# Side-chain substitutions in a minibinder against a LytTR-family regulator

A protein surface that mixes small apolar side chains with amides and charged groups poses a double problem: a binder must cover the apolar parts without stranding the polar ones away from water. The site studied here, formed by helices and loops of a LytTR-family two-component transcriptional regulator from Flavobacteriales, was of this kind. All structures and outcomes below were predicted by computation, with no affinity measurements behind them.

Target sequence: MENQNFYIVEDMGVTRAALVSVLQRAGYQYVGSASAAENAWLEIPQKNVTVVIIDVNLKGAKDGIWLAKKIRESLNCAIVFLTAYGSDAMLEEIHSTDPDGYIMKPFNNPTLISSVKMACRNLQKRNKEKNPVKVIPTIIKSRSGLVKINKADLVYLKSEGNYVHLKTASITHEVRGKLDEVLKMLDYENLYRIHRRYAVNVEKIKAIDRNSILVSINKELPVSKSFNYEELIKRLNLDLK

Starting binder sequence: MTIEERAQYLENMLWMAEEQLKALKAMGKDSKELRKKRREARKELKELFENGELTEEKLDKVNEKIQKIKKEIEKKDKQ

In silico complex, binder last:
């Protein structure tokens, strides 16, 4: 694994020590920890921190969200939140800090390691991208926990059983619920329903056929018999003109 | 939450508790009794899953055991 320097902000000592032990065994370099947000802010800029893990609910005058905002203003390191729950209000506040990953407590070791690895990769992708603002981030409650996704990366959604599969070029996320509910939650204007089980990102359409839509990953999606191609074509013509 | 999602949540709590108990041991605050209770709660949860006996009532009982373990870990951390 790449040489990543992690810093932990967590007020419960045993949790802090447990996080250090797990991440060190995974090959990450421990560079420090703090029990309070203000103490962490004094140390983090002076240590070569590449990823910081922050408990949202820190005790003290300043919380984890305050710390993340300070870090984002001044540093270019991956920010991973530890969160115990996700009320809509709390998720909105967390989102405002533009974090790179989330770990829902309680966690297990594979989930912790995977979330940190993904957050570091998300930061690397963001640093390499030269296109302005094709990042439409959101936090979703997936089957495996809270995940930060870029809505612009979505290719299509597929409803299957009790889950909606959010397909990208490389990763599938599973979100519990009905397709209409997930579409409303995502609130992304480029997602267009084409079938009772499918929605497509219009930016990812490669070809439209009589009974199917071909997307950028060379997958053909079915279209319902009642689908109104005129609305879809209108949207595509605005993009083509 | 589905019954399966509740069981996974409790399993994650037991994984986190295991790491916390390892940390307590490294800090000189080991409790063989708490480590035993955690192993017993994990065994109970595993058996419920394997026997197809996941019910709300049985998961509530496992959760109660896990909450007691969590409280004791927090108490020892503060000592």
């Amino acid at each position: 694994m790449e040489n990543q320097n992690f810093y932990i902000v967590e007020d419960m000592g045993v949790t802090r020590a447990a996080l250090v032990s797990v991440l060190q065994r995974a090959g990450y370099q421990y560079v420090g920890s703090a029990s309070a947000a203000e103490n962490a802010w004094l140390e983090i800029p002076q240590k070569n921190v590449t990823v910081v893990i922050i408990d949202v609910n820190l005790k003290g005058a300043k919380d984890g969200i305050w710390l993340a905002k300070k870090i984002r203003e001044s540093l270019n390191c991956a920010i991973v939140f530890l969160t115990a729950y996700g009320s809509d209000a709390m998720l909105e506040e967390i989102h405002s800090t533009d974090p790179d990953g989330y770990i829902m407590k309680p966690f297990n070791n594979p989930t912790l390691i995977s979330s940190v690895k993904m957050a570091c990769r998300n930061l690397q992708k963001r640093n390499k991208e030269k296109n302005p603002v094709k990042v439409i981030p959101t936090i979703i409650k997936s089957r495996s926990g809270l995940v930060k996704i870029n809505k612009a990366d979505l290719v299509y959604l597929k409803s299957e059983g009790n889950y909606v599969h959010l397909k990208t070029a490389s990763i599938t996320h599973e979100v519990r619920g009905k397709l209409d509910e997930v579409l409303k939650m995502l609130d992304y204007e480029n997602l267009y329903r084409i079938h009772r089980r499918y929605a497509v990102n219009v930016e990812k359409i490669k070809a439209i056929d009589r009974n199917s839509i071909l997307v950028s990953i060379n997958k053909e999606l079915p279209v319902s018999k009642s689908f109104n191609y005129e609305e879809l074509i209108k949207r595509l013509n605005l993009d083509l003109k | 939450m589905t019954i399966e999602e509740r069981a996974q949540y409790l399993e994650n709590m037991l994984w986190m508790a295991e790491e916390q108990l390892k940390a307590l041991k490294a800090m000189g605050k080991d409790s063989k009794e708490l480590r035993k209770k955690r192993r017993e709660a994990r065994k109970e949860l595993k058996e419920l899953f394997e026997n197809g006996e996941l019910t709300e009532e049985k998961l509530d009982k496992v959760n109660e055991k896990i909450q007691k373990i969590k409280k004791e870990i927090e108490k020892k951390d503060k000592q």

The 79-residue binder approached the site with its first and third helices. Each mutant was made from the best design so far and compared with it.

## 1. Glu19→Ser and Ala23→Val

With Glu19→Ser and Ala23→Val adopted, the binder was predicted to bind more loosely. In helix 1, Glu19 had lain against target Ala18 and Val22, formed a salt bridge with Arg25 and hydrogen-bonded to Asn109, while Ala23 had rested on target Val14 and Ala17. The mutant could not be placed reliably on the target and was discarded. Serine lacks glutamate's reach and charge, and valine needs more room than alanine, so either could have been responsible.

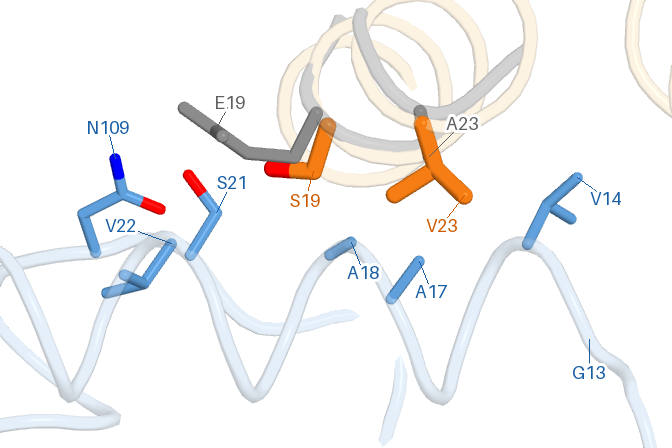
Glu19→Ser and Ala23→Val are overlaid on the earlier pose, with old side chains gray, new ones orange, and target residues, including Val14, Ala17, Val22 and Asn109, blue. Here and below, any dashes link polar atoms that lie close in one sampled model; the description keeps to bonds found in a majority of the models.

## 2. Glu19→Asp

Engineered into the starting design, Glu19→Asp loosened predicted binding, and again no dependable pose emerged. Aspartate keeps the charge but is one methylene shorter. Length therefore seemed to matter, perhaps because the side chain had to cross target Ala18 and Val22 to reach Arg25 and Asn109.

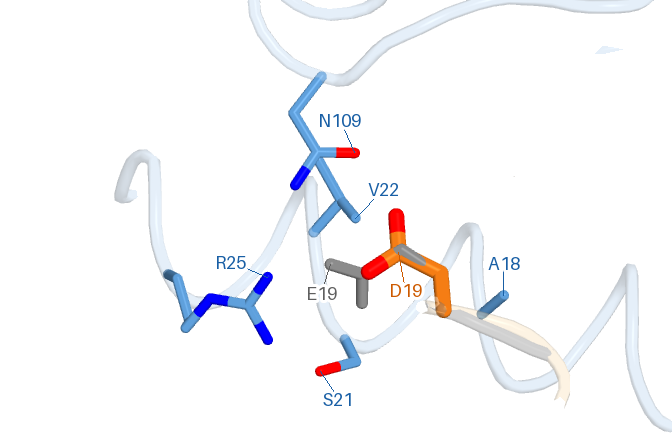
Glu19→Asp is overlaid on the earlier pose near target Ala18, Val22, Arg25 and Asn109.

## 3. Thr2→Asp and Met13→Glu

Thr2→Asp and Met13→Glu together left the design a stronger binder in the prediction, and both were carried forward. Thr2, in the N-terminal loop, had grazed target Arg176, whereas Asp2 found no lasting partner. In helix 1, Glu13 lay against target Pro106 as methionine had, plausibly using its methylene groups. These contacts did not explain the gain or show which substitution produced it.

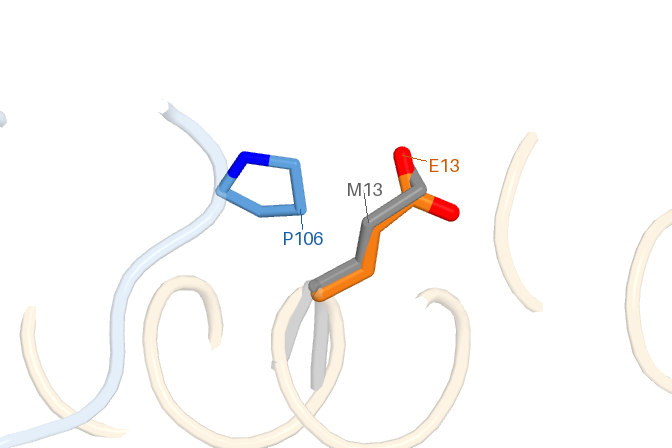
Met13→Glu is shown beside target Pro106.

## 4. Glu13→Gln and Ala23→Ile

Following Glu13→Gln and Ala23→Ile, the modelled complex was far less stable, and its geometry became uncertain. Glutamine removed the charge beside target Pro106 while keeping a similar shape. Isoleucine put a bulky, branched group where a methyl had met target Val14 and Ala17. Crowding there was a plausible cause, although the two effects could not be separated.

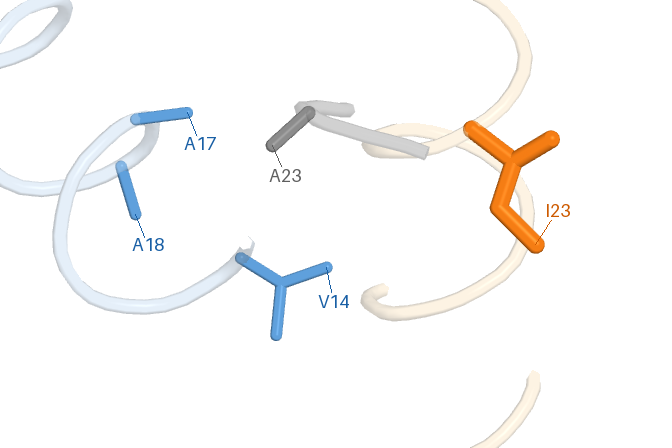
Ala23→Ile is overlaid on the earlier pose against target Val14, Ala17 and Ala18.

## 5. Glu74→Asp

Once Glu74→Asp was made, the predicted interaction was severely undermined, leaving no trustworthy pose. Glu74, in helix 3, had packed against target Met12. Since the charge was unchanged, the loss may have reflected a shorter aliphatic stem to lay against the methionine, or aspartate's poorer helix propensity.

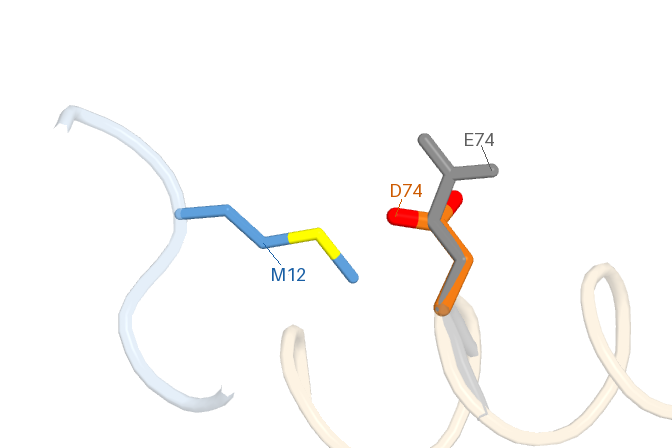
Glu74→Asp is overlaid on the earlier pose next to target Met12.

## 6. Gln20→Phe

Introduced into helix 1, Gln20→Phe gave a predicted affinity that was badly compromised, with no well-defined binding mode. Gln20 had both covered target Val14 and hydrogen-bonded to target Thr15. A phenyl ring offers more apolar surface, but it cannot replace that bond and may have been too large for the space.

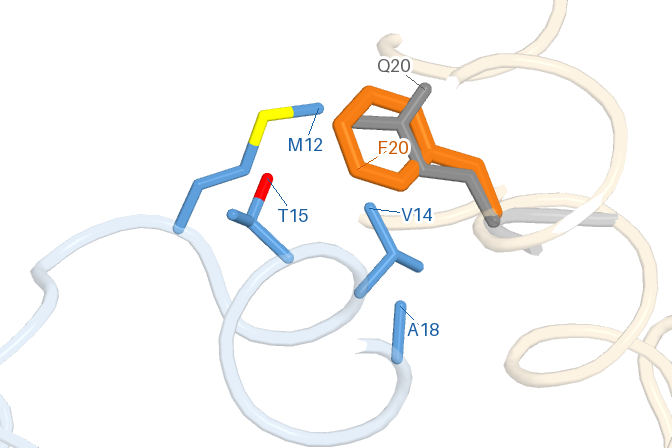
Gln20→Phe is overlaid on the earlier pose among target Met12, Val14, Thr15 and Ala18.

## 7. Asn12→Asp and Ala23→Ser

With Asn12→Asp and Ala23→Ser adopted, the binder was expected to hold the target more loosely, and its placement was unresolved. Asn12, in helix 1, had touched target Pro106 and hydrogen-bonded to Asn108. Aspartate has the same shape but cannot donate a hydrogen bond, while Ser23 brought a hydroxyl toward apolar target Val14 and Ala17. Either change could have accounted for the loss.

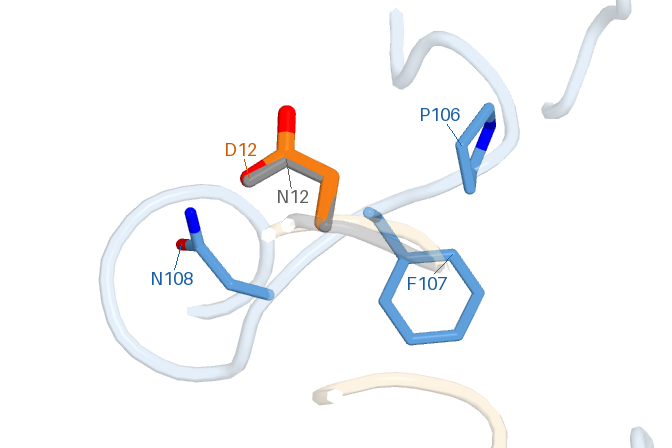
Asn12→Asp is overlaid on the earlier pose beside target Pro106, Phe107 and Asn108.

## 8. Tyr9→Phe

Engineered into the best design so far, Tyr9→Phe roughly preserved predicted binding. Both rings packed from helix 1 against target Pro106, and the binder's Asn12 gained a hydrogen bond to that proline's backbone. Aromatic faces suit proline rings, and the hydroxyl appeared dispensable. With no clear advantage to the change, tyrosine was retained.

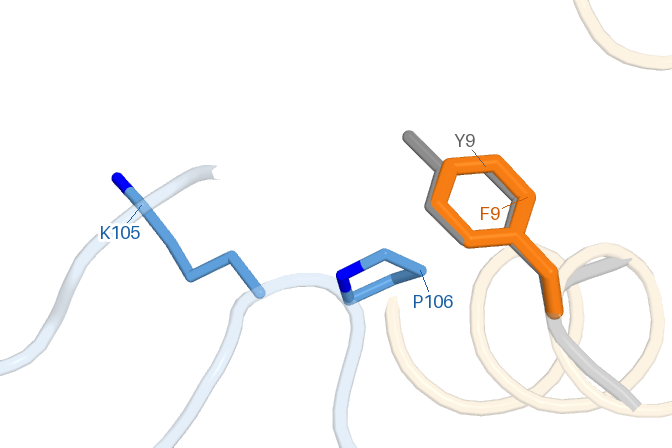
Tyr9→Phe is shown near target Lys105 and Pro106, with the old binder overlaid on the new pose.

## 9. Asn12→Tyr

Asn12→Tyr left the design a far weaker binder by prediction, with no credible docked arrangement. A large ring replaced the compact amide that had touched target Pro106 and bonded to Asn108. Together with the aspartate mutant, this suggested that the target loop favored both the size and the hydrogen-bonding pattern of asparagine.

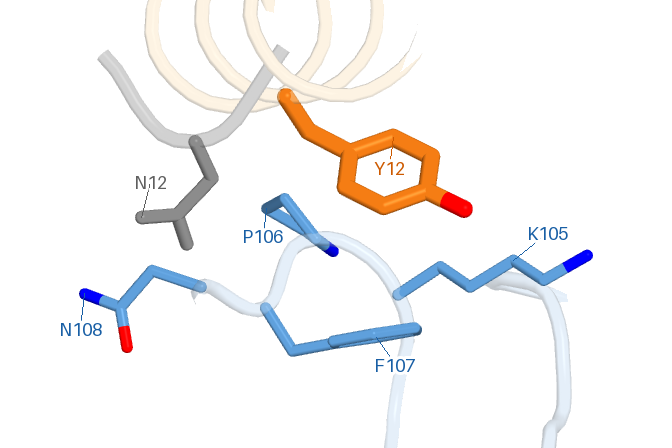
Asn12→Tyr is shown with target Lys105, Pro106, Phe107 and Asn108.

## 10. Trp15→Ser

Following Trp15→Ser, the computed complex was more stable, and this mutant became the best design so far. Trp15, in helix 1, had lain against target Asn108 and Asn109, whereas serine touched only Asn108. A small hydroxyl is compatible with such polar neighbors, but the reduced packing offered no evident reason for the improvement.

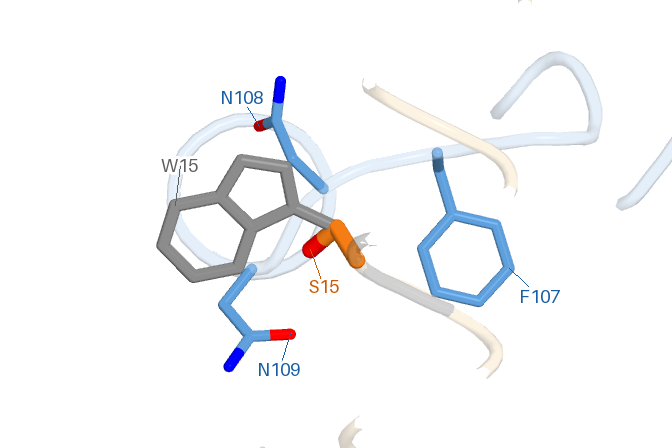
Trp15→Ser is shown near target Phe107, Asn108 and Asn109, with the old binder overlaid on the new pose.

## 11. Asp2→Ser and Ala26→Lys

Once Asp2→Ser and Ala26→Lys were made, the modelled interaction was weakened, and neither was kept. In the Ser15 design, Asp2 had formed a salt bridge with target Arg176, but Ser2 only brushed Arg176 and Tyr163. In helix 1, Ala26 had made no persistent contact, and Lys26 just reached target Ser21. The lost ion pair was a reasonable explanation, though a cost from the lysine could not be excluded.

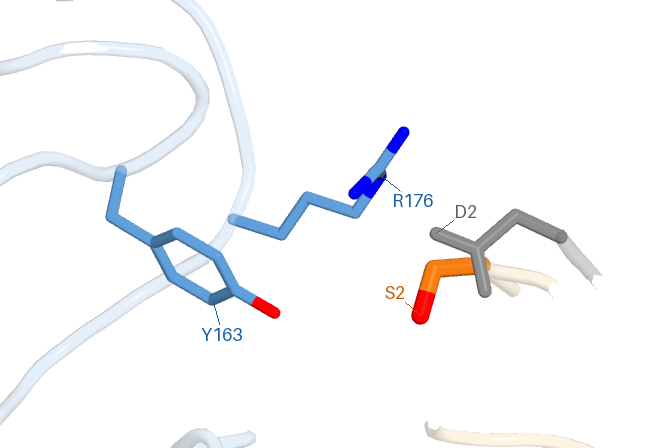
Asp2→Ser is shown with target Tyr163 and Arg176.

## 12. Glu33→Ala

Introduced into helix 2, Glu33→Ala gave a predicted affinity that was essentially conserved. Neither side chain engaged the target consistently, so this charge probably contributed little to recognition. Glutamate was retained.

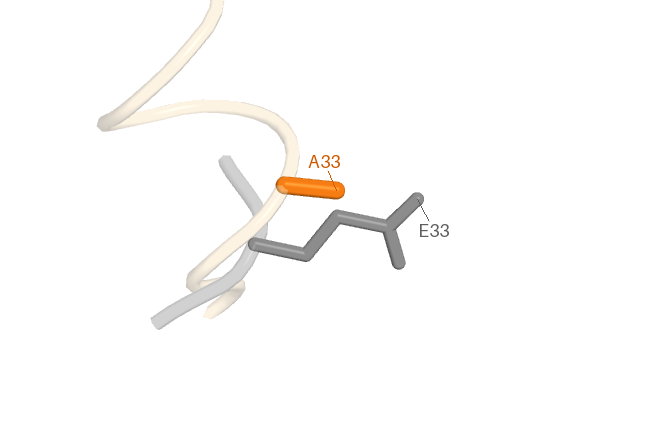
Glu33→Ala is shown with no target residue close enough to be drawn.

## 13. Glu44→Ile

With Glu44→Ile adopted in a mutant, the binder was predicted to bind about as before. This helix 2 position also lay away from the interface, and the added apolar surface found no partner on the target. The substitution was not carried forward.

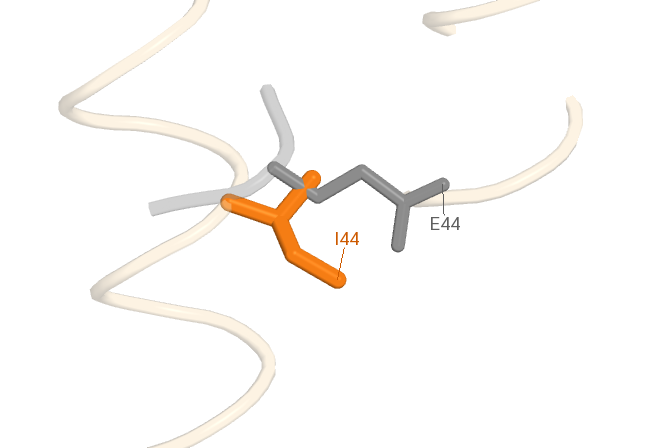
Glu44→Ile is shown with no target residue within drawing range.

## 14. Ser15→Ile

Engineered into the best design so far, Ser15→Ile greatly loosened predicted binding, and the pose could no longer be assigned with confidence. Serine had touched target Asn108. Size alone was an unlikely cause, since the larger tryptophan had been accommodated. Isoleucine's branching near the backbone, or its lack of any polar group, may have suited this asparagine-rich patch poorly.

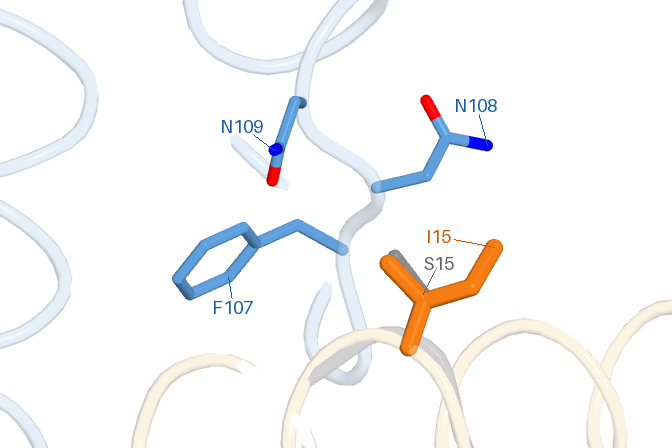
Ser15→Ile is shown beside target Phe107, Asn108 and Asn109.

## 15. Ala23→Asp

Ala23→Asp left the design a much weaker binder in the model, without a settled pose. The alanine methyl had rested on target Ala17, where a carboxylate would probably be crowded and deprived of water. This mutant isolated position 23, and agreed with the losses seen when valine, isoleucine or serine had been placed there alongside other substitutions.

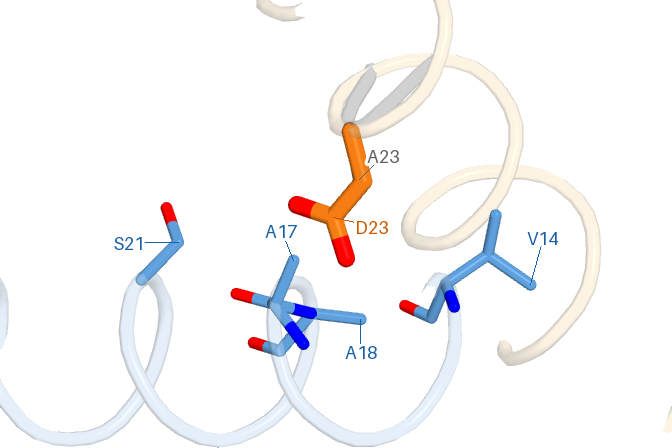
Ala23→Asp is overlaid on the earlier pose near target Val14, Ala17, Ala18 and Ser21.

## 16. Ala7→Lys and Glu64→Lys

Following Ala7→Lys and Glu64→Lys, the predicted complex was more stable, and both were carried forward. Neither position, in helices 1 and 3 respectively, touched the target steadily before or after, although the binder's Tyr9 gained packing against target Tyr85. The effect was presumably indirect, perhaps through added positive charge or a small shift in the helices, and could not be assigned to either lysine.

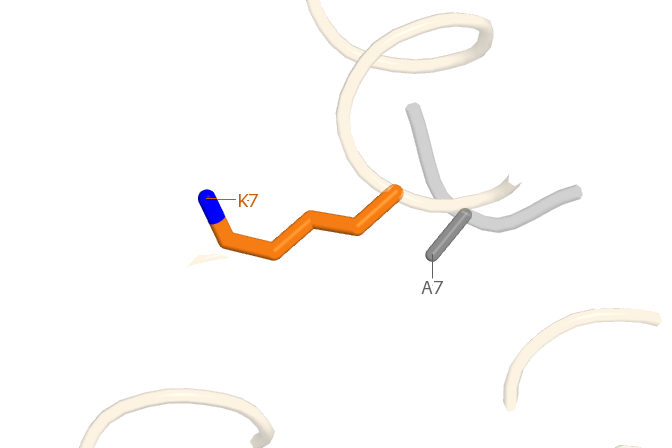
Ala7→Lys is shown with no target residue near enough to appear.

## 17. Ser15→Trp

Once Ser15→Trp was made, the predicted interaction was strengthened, and the substitution was kept. Serine had reached only target Asn108, whereas the indole spread across Val22, Phe107, Asn108 and Asn109. This broader packing apparently outweighed losses elsewhere: the binder's Tyr9 left target Tyr85, Met16 left Pro106, and Glu19 lost its hydrogen bond to Asn109.

The result reversed the preference seen in mutant 10, where tryptophan had met only the asparagines. The binders differed only by Lys7 and Lys64, so the value of tryptophan seemed to depend on the surrounding sequence and the resulting pose.

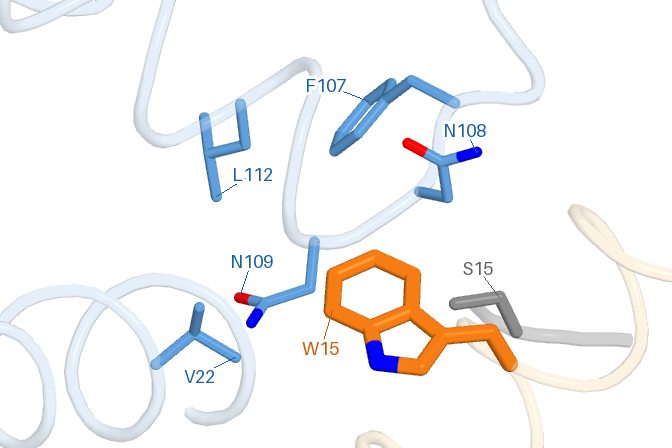
Ser15→Trp is shown among target Val22, Phe107, Asn108, Asn109 and Leu112.

## The resulting design and the requirements of the site

The best design overall was mutant 17, which differed from the start by Thr2→Asp, Ala7→Lys, Met13→Glu and Glu64→Lys. It was predicted to bind far better than the starting design, through a confidently modelled interface.

Final binder sequence: MDIEERKQYLENELWMAEEQLKALKAMGKDSKELRKKRREARKELKELFENGELTEEKLDKVNKKIQKIKKEIEKKDKQ

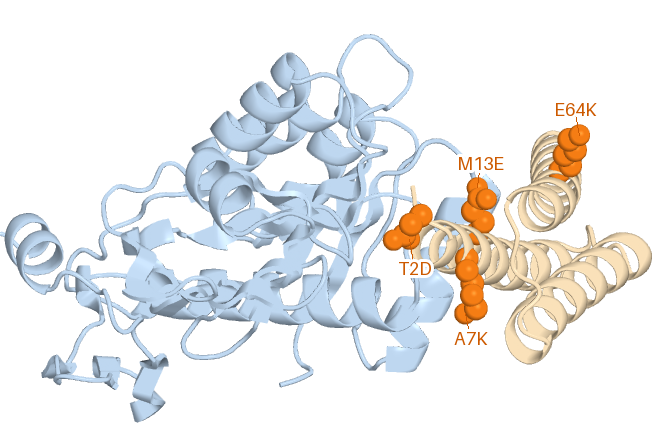
The final complex is shown with the target pale blue, the binder pale orange, and side chains that differ from the start as orange spheres.

Against the target's Pro106–Asn108 loop, the predictions favored an aromatic ring at binder position 9 and a compact amide at 12, with Glu13 resting on Pro106. Tryptophan was preferred at 15 when it also reached target Val22 and Phe107. Against the target helix, they favored a full-length glutamate at 19 to pair with Arg25, a glutamine at 20 to cover Val14 and bond to Thr15, and a small apolar alanine at 23. From helix 3, Glu74 supplied packing on target Met12.

Other binder contacts were never varied, so their requirements remained untested. Met16 lay on target Phe107, Leu24 and Ile73 lay on Val14, and Asp77 hydrogen-bonded to the backbone of Gly13 and Val14. Lys22 remained close to the like charge of target Arg25.

The predictions disfavored shortening the glutamates at 19 and 74, replacing the amides at 12 and 20 with aromatic rings, placing isoleucine at 15, and adding bulk or polarity at 23. On the whole, they favored side chains matched to the site in length and hydrogen bonding over a simple increase in hydrophobicity.